Scientist: The target is a bacterial peptidase M19, with this sequence: MDRLGMILDVTHLSDECFWQALDIHQGTVWASHSNCRALVPDPRQFDDDQIKGLIARGGVMGAALDAWMMVPGWTRGKTTPQEMGLKLEVICDHIDHVCQLAGNALHSGIGTDLDGGYGIEQTPEDLDTIADLARIPAMLGKRGYKEEDIANIMHGNYLRLLREAWAE

The starting antibody Fv, numbered sequentially along each chain, is: VH: EVQLVESGGGLVQPGGSLRLSCAASGYTISDEDTHWVRQAPGKGLEWVARVLDEVDYKSYNQKFKGRFTLSVDNSKNTAYLQMNSLRAEDTAVYYCARGQLDWWGQGTLVTVSS VL: DIQMTQSPSSLSASVGDRVTITCRSSQSLQVLSFVNLVHWYQQKPGKAPKLLIYTAKLLDSGVPSRFSGSGSGTDFTLTISSLQPEDFATYFCSQMLKDPWTFGQGTKVEIK

A model of the two together, with the target as the first chain:
């Protein structure tokens, strides 16, 4: 498996299966859309030890834009973005958490499952189209991220994983 | 419409076992947390356990020392609480509830008595 | 476990009175600078609890506007601005930050 250049996506794994998969798979690992359990205390998100495990493997955690994964206390089918006050900038809190655990900006990215069957009522109130994602770099800049770090978060970290997987 | 219906309560002797059922309708049970919360007569609310079947997550209040076990049968859209080694202090109304405890069943009474 | 301490344990009030119930947690329940993982419930005898307020301040669907919630961190308040006959019940706060989820002891609101 590892010798075939496959990328293991650990998204949706149970906690036990996450650690078993990391133990078995020696190649590239990635979470395509998972957020931080420290901010959203839900078993679908990764706890700090899981995030550190992914970081230790050189992996990247793609921050999810599904509202129920960004903010806790969300009831699917009931809660609205306006009612909760959920804004796109909350994604930066999840990105910050990963980067602080890593001590760098090499292990966080933007999640790739934006069209996973949810509409605008299941995303931040200020995210109407994919074009709204272009505001994230400025939000990261206001938090003190440098241009190189922002470029890595927005696409460079993902490209690094692909190059590593193809070299195998 | 969302609905949760508990069943399986009744009278049982100390040391006995019961299995409680929480039949869900109006949503897919594996997509949301299902909680069990109990209330002894004249007392407050006590969280027992939760399951999120989507990620095979189960969490139990340690107070029950492994005597209770959760399971989900997706074909029946039903969650179960298996209660073993029952004691008199387990006498309570047992509720199941969804997600953020935003929707509750009517409860089922468990009486543990000689 | 996170302890939830309600005050008072009971109170007597008349229709039209303003009622305030407090809940204090043993550790902060705030996440993301704007979310507090505290819910408030109403329970009438022989009935299941009913959600009133979620995340400290948001009213659940269909809950009358005389109910409001406030607070952050460790200190939370449920207010009924003008008590109605149907509001005589027991009220609970609960935390959703950490398993096991825990409830306050309850506050019984009775007719004076």
């Amino acid at each position: 498996m590892d010798r075939l250049g496959m990328i293991l996506d650990v998204t949706h794994l149970s906690d036990e299966c996450f650690w078993q998969a990391l133990d078995i798979h020696q190649g590239t690992v990635w979470a395509s859309h998972s957020n931080c359990r420290a901010l959203v205390p839900d078993p679908r998100q990764f706890d700090d030890d899981q995030i550190k495990g992914l970081i230790a493997r050189g992996g990247v955690m793609g921050a999810a834009l599904d509202a129920w994964m960004m903010v806790p206390g969300w009831t699917r089918g009931k809660t609205t973005p306006q009612e909760m006050g959920l804004k796109l900038e909350v994604i930066c809190d999840h990105i910050d958490h990963v980067c602080q655990l890593a001590g760098n900006a090499l292990h966080s990215g933007i999640g790739t499952d934006l069209d996973g069957g949810y509409g605008i009522e299941q995303t931040p109130e200020d995210l109407d189209t994919i074009a709204d994602l272009a505001r994230i770099p400025a939000m990261l800049g206001k938090r003190g991220y440098k241009e190189e770090d922002i470029a890595n978060i927005m696409h460079g970290n993902y490209l690094r994983l692909l190059r590593e997987a193809w070299a195998e | 419409e969302v609905q949760l219906v508990e069943s399986g309560g009744g009278l049982v002797q100390p040391g006995g076992s019961l299995r409680l059922s929480c039949a869900a309708s109006g949503y897919t049970i594996s997509d949301e947390d299902t909680h069990w919360v109990r209330q002894a007569p004249g007392k407050g609310l006590e969280w027992v356990a939760r399951v999120l079947d989507e990620v095979d997550y189960k969490s139990y209040n340690q107070k029950f020392k492994g005597r209770f076990t959760l399971s989900v049968d997706n074909s029946k859209n039903t969650a179960y609480l298996q209660m073993n080694s029952l004691r008199a202090e387990d006498t309570a109304v047992y509720y199941c509830a969804r997600g953020q405890l935003d929707w509750w069943g009517q409860g089922t009474l468990v009486t543990v008595s000689s | 476990d996170i302890q939830m301490t309600q005050s008072p344990s009971s109170l007597s009030a008349s229709v039209g009175d303003r009622v305030t119930i407090t809940c204090r947690s043993s550790q902060s329940l705030q996440v993301l600078s704007f979310v507090n993982l505290v819910h408030w419930y109403q329970q009438k005898p022989g009935k299941a609890p009913k959600l009133l307020i979620y995340t400290a301040k948001l009213l659940d669907s269909g809950v009358p506007s005389r109910f409001s919630g406030s607070g952050s961190g460790t200190d939370f308040t449920l207010t009924i601005s003008s008590l109605q006959p149907e509001d005589f019940a027991t009220y609970f706060c609960s935390q959703m930050l950490k398993d096991p989820w825990t409830f306050g002891q309850g506050t019984k609101v009775e007719i004076k």

All structures and changes in binding here come from computation, not measurement.

What does heavy-chain D33Y do in the first step?

Colleague: It is predicted to be harmful. D33, in CDR-H1, sits near the target's D42, so removing its negative charge might seem useful. But the tyrosine variant has no reliable pose, which leaves the cause unclear. The parent keeps its aspartate.

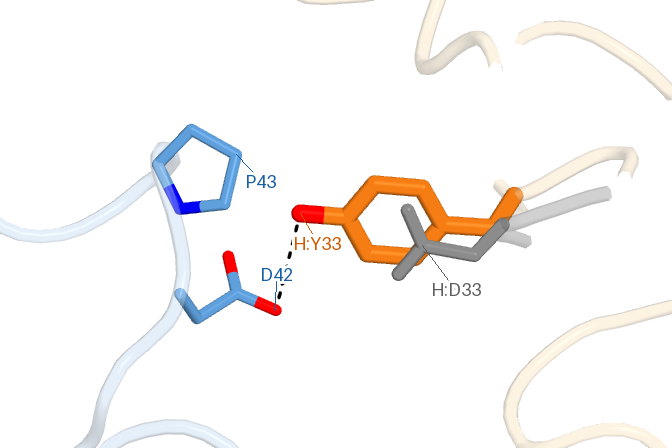
Heavy-chain D33Y near target D42 and P43, with the old side chain gray, the new one orange and target residues blue. Here and below, any dashes link polar atoms that lie close in one sampled model; a bond that most other predictions lack is treated as absent in the text.

Scientist: What about light-chain V35A, in CDR-L1?

Colleague: The predicted effect is negative. The valine rests against the target's P72, and with alanine the complex cannot be modelled with confidence. Trimming the side chain probably removes useful nonpolar contact with the proline ring, so V35 stays.

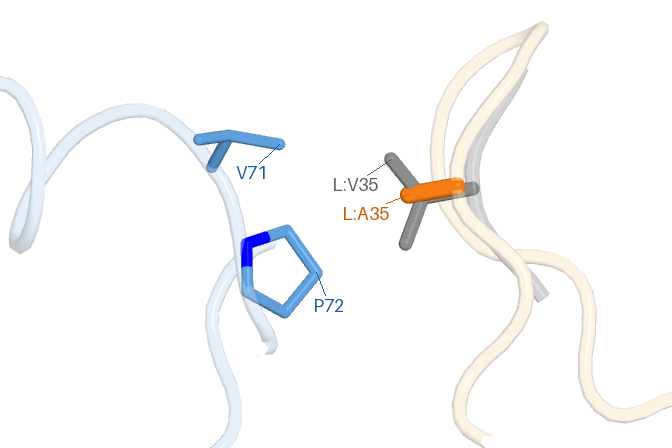
Light-chain V35A with target V71 and P72.

Scientist: And its neighbor, light-chain F34V?

Colleague: That is predicted to be severely damaging. The phenylalanine lies against V71 in a target loop and V90 in a helix. The valine variant yields no dependable pose. Although still hydrophobic, valine presumably lacks the broad ring needed to cover both residues.

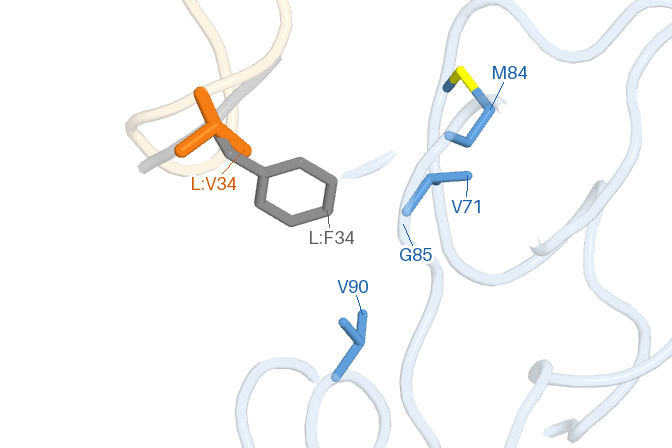
Light-chain F34V with target V71, M84, G85 and V90.

Scientist: How does light-chain L58R fare, in CDR-L2?

Colleague: It outperforms the parent in silico. Leucine simply leans on the target's helical residues E83 and M84. Arginine keeps the M84 contact and hydrogen-bonds to the backbone of both. Its long stem and donor-rich tip seem well suited to a surface offering a methionine beside backbone carbonyls. This variant becomes the parent.

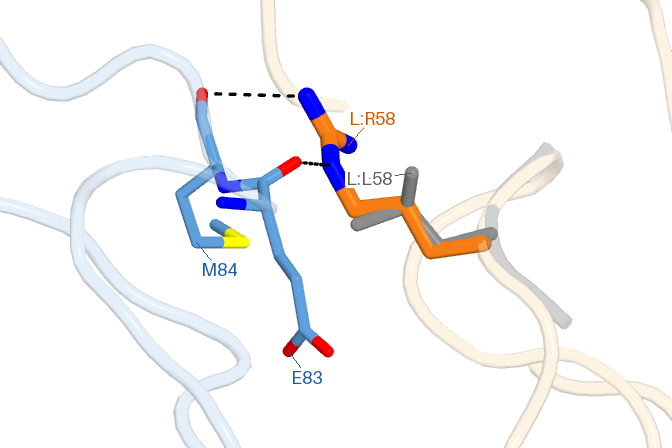
Light-chain L58R with target E83 and M84.

Scientist: In the same loop, what happens with light-chain T55S?

Colleague: It is computed to be strongly unfavorable. Threonine sits against the target's G73, while the serine variant has no trustworthy pose. Glycine lets a partner come close to the backbone, and threonine's extra methyl group may complete that fit. T55 is retained.

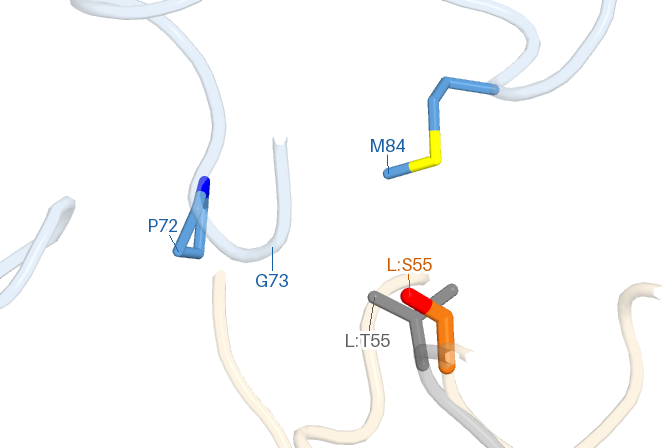
Light-chain T55S with target P72, G73 and M84.

Scientist: What does light-chain F34W do?

Colleague: It is predicted to be tolerated, with no clear gain. Tryptophan covers the target's V71 and V90 as phenylalanine does, suggesting room for a larger aromatic ring. Elsewhere, heavy-chain E54 gains a salt bridge to target R44, and light-chain V35 meets target M84. The parent still keeps F34.

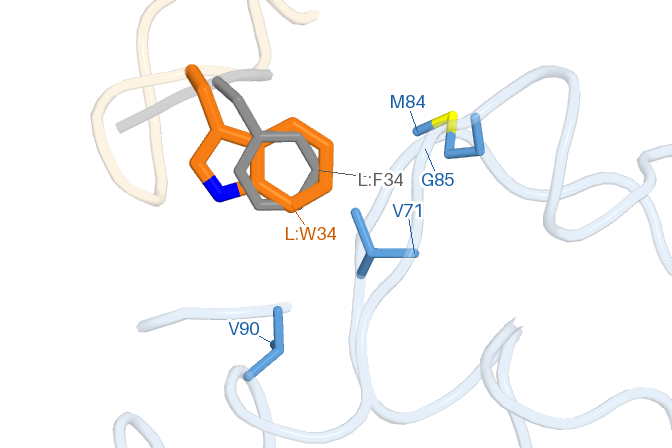
Light-chain F34W with target V71, M84, G85 and V90.

Scientist: And heavy-chain D31Y, in CDR-H1?

Colleague: The predicted effect is neutral. Aspartate and tyrosine both hydrogen-bond to the target's R76 through the backbone. A main-chain bond can survive a change of side chain, which may explain why such different residues do equally well. The mutation is not adopted.

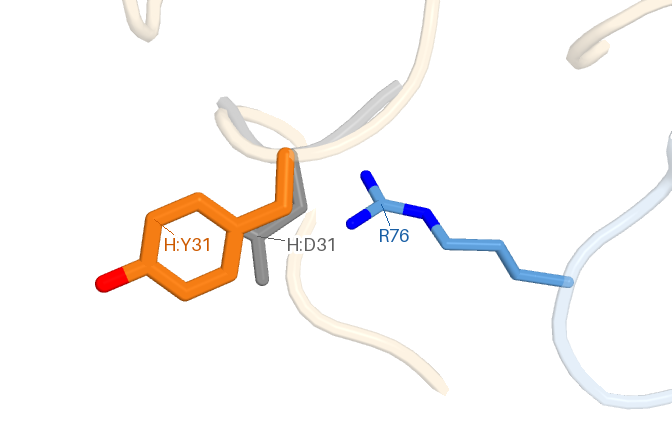
Heavy-chain D31Y with target R76.

Scientist: What about heavy-chain R50P, in CDR-H2?

Colleague: It underperforms badly in silico. The arginine only grazes the target's P41 and P43, and no credible pose emerges with proline. Such light contact hardly explains the loss. Proline restricts the backbone and lacks an amide hydrogen, so it may disturb the antibody's own structure.

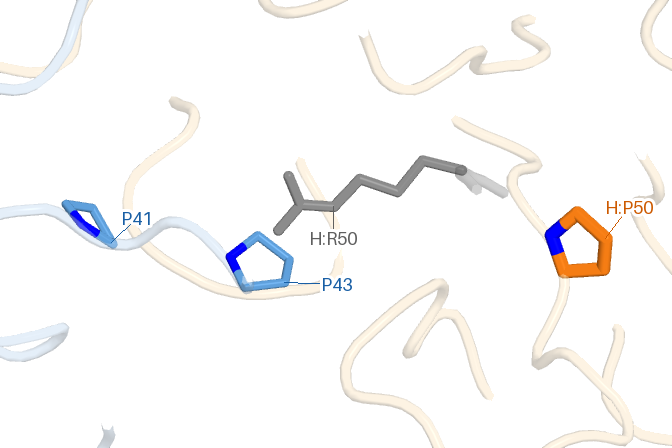
Heavy-chain R50P, with the variant overlaid on the parent's pose, beside target P41 and P43.

Scientist: How does light-chain R58K compare with the parent?

Colleague: It is computed to be unfavorable. Lysine keeps the hydrogen bond to the backbone of target E83, but loses arginine's backbone bond and packing with M84. Positive charge alone appears insufficient, and the wider guanidinium group probably matters. R58 remains.

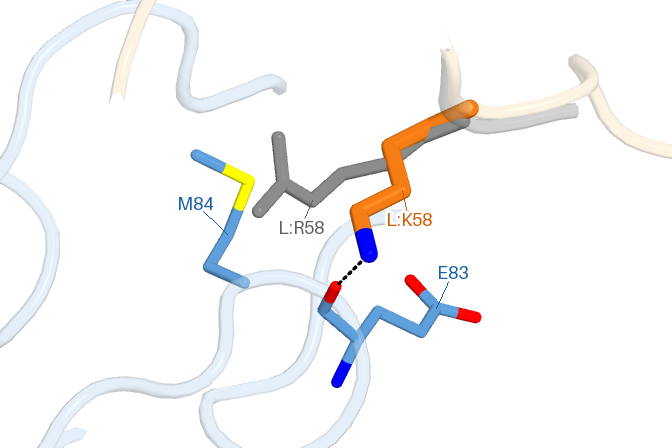
Light-chain R58K with target E83 and M84.

Scientist: And light-chain F34L?

Colleague: The predicted effect is strongly negative. Phenylalanine's contact with target V71 and V90 gives way to a complex with no well-defined pose. With valine and leucine both poor and tryptophan tolerated, this position seems to need a large, flat ring.

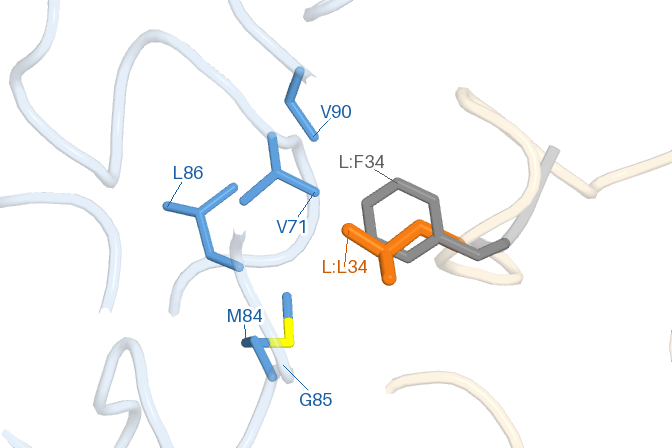
Light-chain F34L with target V71, M84, G85, L86 and V90.

Scientist: What comes of heavy-chain L52D, in CDR-H2?

Colleague: It is predicted to be harmless, though no improvement. Aspartate touches the target's P43 as leucine does, but brings a like charge near target D42. Meanwhile, heavy-chain D102 gains a salt bridge with target K78, and light-chain L32 loses contact with target V90. These shifts may offset each other, and L52 stays.

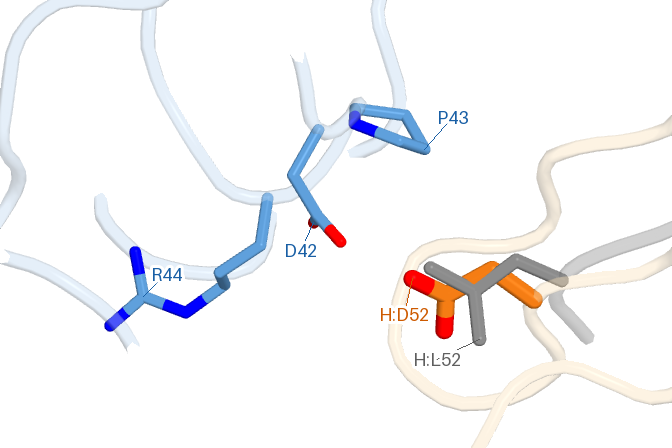
Heavy-chain L52D with target D42, P43 and R44.

Scientist: Next, what does light-chain V31L do in CDR-L1?

Colleague: It is predicted to be advantageous. Valine reaches only the target's P72, whereas leucine also meets P41, and neighboring light-chain L32 gains contact with P72. The longer nonpolar side chain apparently bridges prolines from separate target loops. It joins R58 in the new parent.

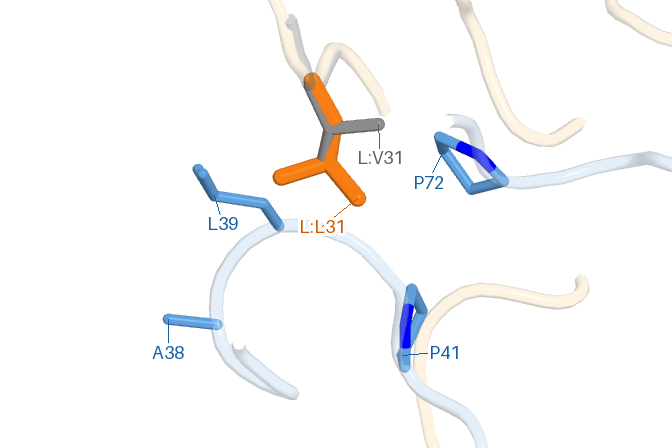
Light-chain V31L with target A38, L39, P41 and P72.

Scientist: And light-chain S33N, in that same loop?

Colleague: That is predicted to be helpful. Neither serine nor asparagine touches the target consistently, so direct contact doesn't explain it. Elsewhere, target R44 gains a backbone hydrogen bond with heavy-chain D31 and contact with heavy-chain L52, while light-chain L32 leaves target P72. A subtle change in loop shape or docking angle is possible. N33 is carried forward.

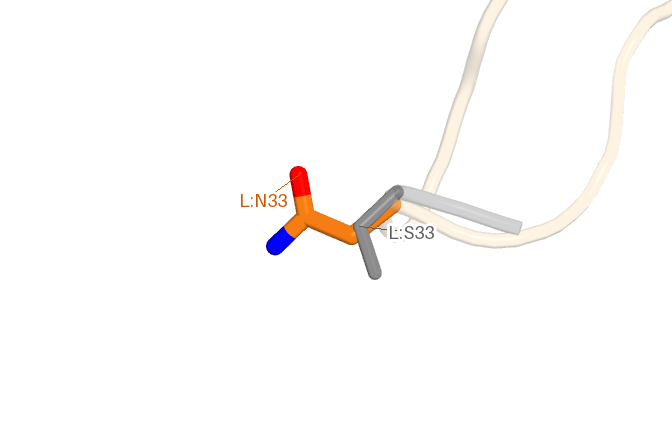
Light-chain S33N, with no target residue near enough to be drawn.

Scientist: What about light-chain L97I, in CDR-L3?

Colleague: It underperforms in silico. Both side chains only brush the target's P41. However, heavy-chain D31 and L52 lose their contacts with target R44, and light-chain F34 loses target M84, although light-chain L32 regains target P72. Isoleucine branches closer to the backbone and may shift how the antibody sits. The parent keeps L97.

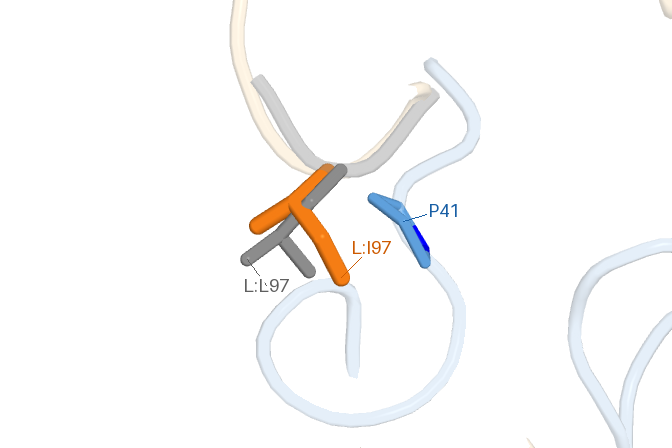
Light-chain L97I with target P41.

Scientist: How does heavy-chain S30R fare, in CDR-H1?

Colleague: The computed binding is essentially unchanged. Neither serine nor arginine makes a lasting contact with the target, so the added charge seems to have no partner. The mutation is left out.

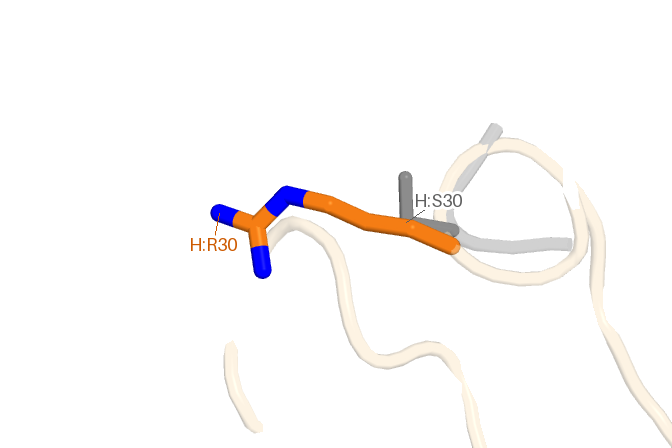
Heavy-chain S30R, with no target residue within drawing range.

Scientist: What does light-chain F34L do on the current parent?

Colleague: It is again predicted to be very harmful. Phenylalanine here lies against target V71, M84 and V90, whereas leucine only skims V71, M84 and G85. Heavy-chain E32 gains a salt bridge to target R76, heavy-chain D102 meets target T75, and light-chain V35 meets target M84. These additions apparently cannot replace the ring, so F34 stays.

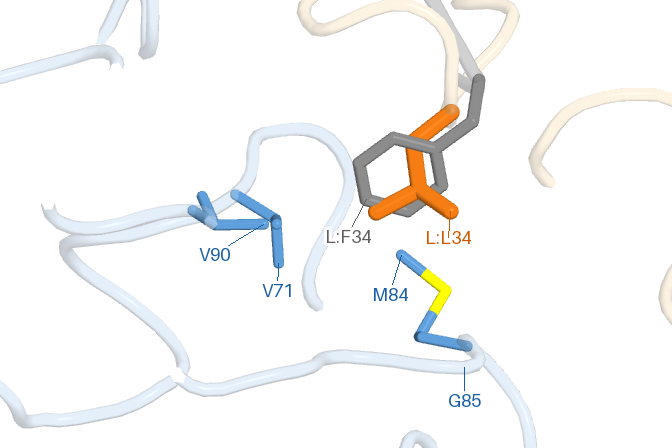
Light-chain F34L on the updated parent, with target V71, M84, G85 and V90.

Scientist: And light-chain L37I, in CDR-L1?

Colleague: It is computed to be highly unfavorable. Leucine nestles against the target's P41 and P72, but the isoleucine variant cannot be placed reliably. Since the side chains are equally large and similarly hydrophobic, the fit against these prolines probably depends on shape. L37 is kept.

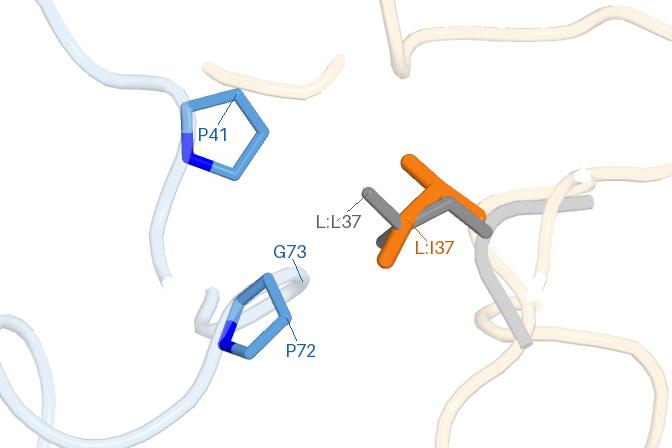
Light-chain L37I with target P41, P72 and G73.

Scientist: Which design comes out best overall?

Colleague: The one with light-chain V31L/S33N/L58R and an unchanged heavy chain. It is predicted to bind far better than the start, with moderate confidence in the modelled interface.

Its sequence is: VH: EVQLVESGGGLVQPGGSLRLSCAASGYTISDEDTHWVRQAPGKGLEWVARVLDEVDYKSYNQKFKGRFTLSVDNSKNTAYLQMNSLRAEDTAVYYCARGQLDWWGQGTLVTVSS VL: DIQMTQSPSSLSASVGDRVTITCRSSQSLQLLNFVNLVHWYQQKPGKAPKLLIYTAKRLDSGVPSRFSGSGSGTDFTLTISSLQPEDFATYFCSQMLKDPWTFGQGTKVEIK

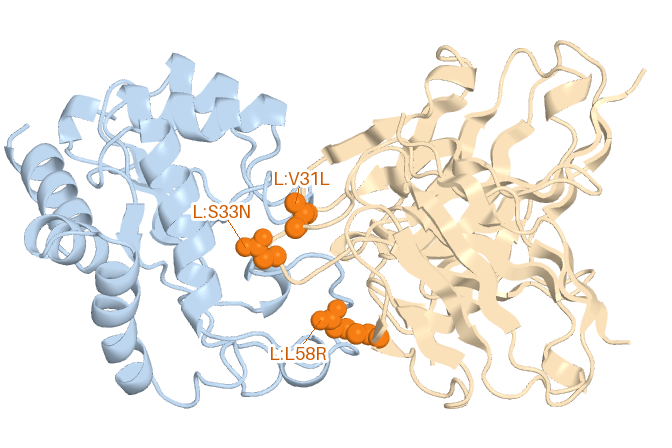
The final complex, with the target pale blue, the antibody pale orange and side chains that differ from the start as orange spheres.

Scientist: So what does this target want from a binder?

Colleague: The predictions favor well-shaped nonpolar side chains in CDR-L1. Light-chain 34 needs an aromatic ring against target V71, M84 and V90. Leucines at light-chain 31 and 37 span target P41 and P72, with valine at 35 beside V71 and P72. Light-chain L32, never varied, covers target L39, V71, V90 and D93. Asparagine is preferred to serine at light-chain 33, seemingly for indirect reasons.

In CDR-L2, they favor threonine at 55 against target G73, and arginine at 58 for the backbone of target E83 and M84. Nearby, light-chain Y54 hydrogen-bonds to target E83 and light-chain D60 pairs with target K78. Heavy-chain L52, V55 and Y57 gather around target P43, and heavy-chain E54 pairs with target R44. Of these supporting positions, only heavy-chain 52 is varied, and it tolerates aspartate.

The predictions argue against shrinking light-chain 34, 35 or 55, replacing light-chain R58 with lysine, and putting tyrosine at heavy-chain 33 or proline at heavy-chain 50. Even isoleucine for leucine at light-chain 37 or 97 is predicted to weaken binding, so similar chemistry is no substitute for the shape that fits.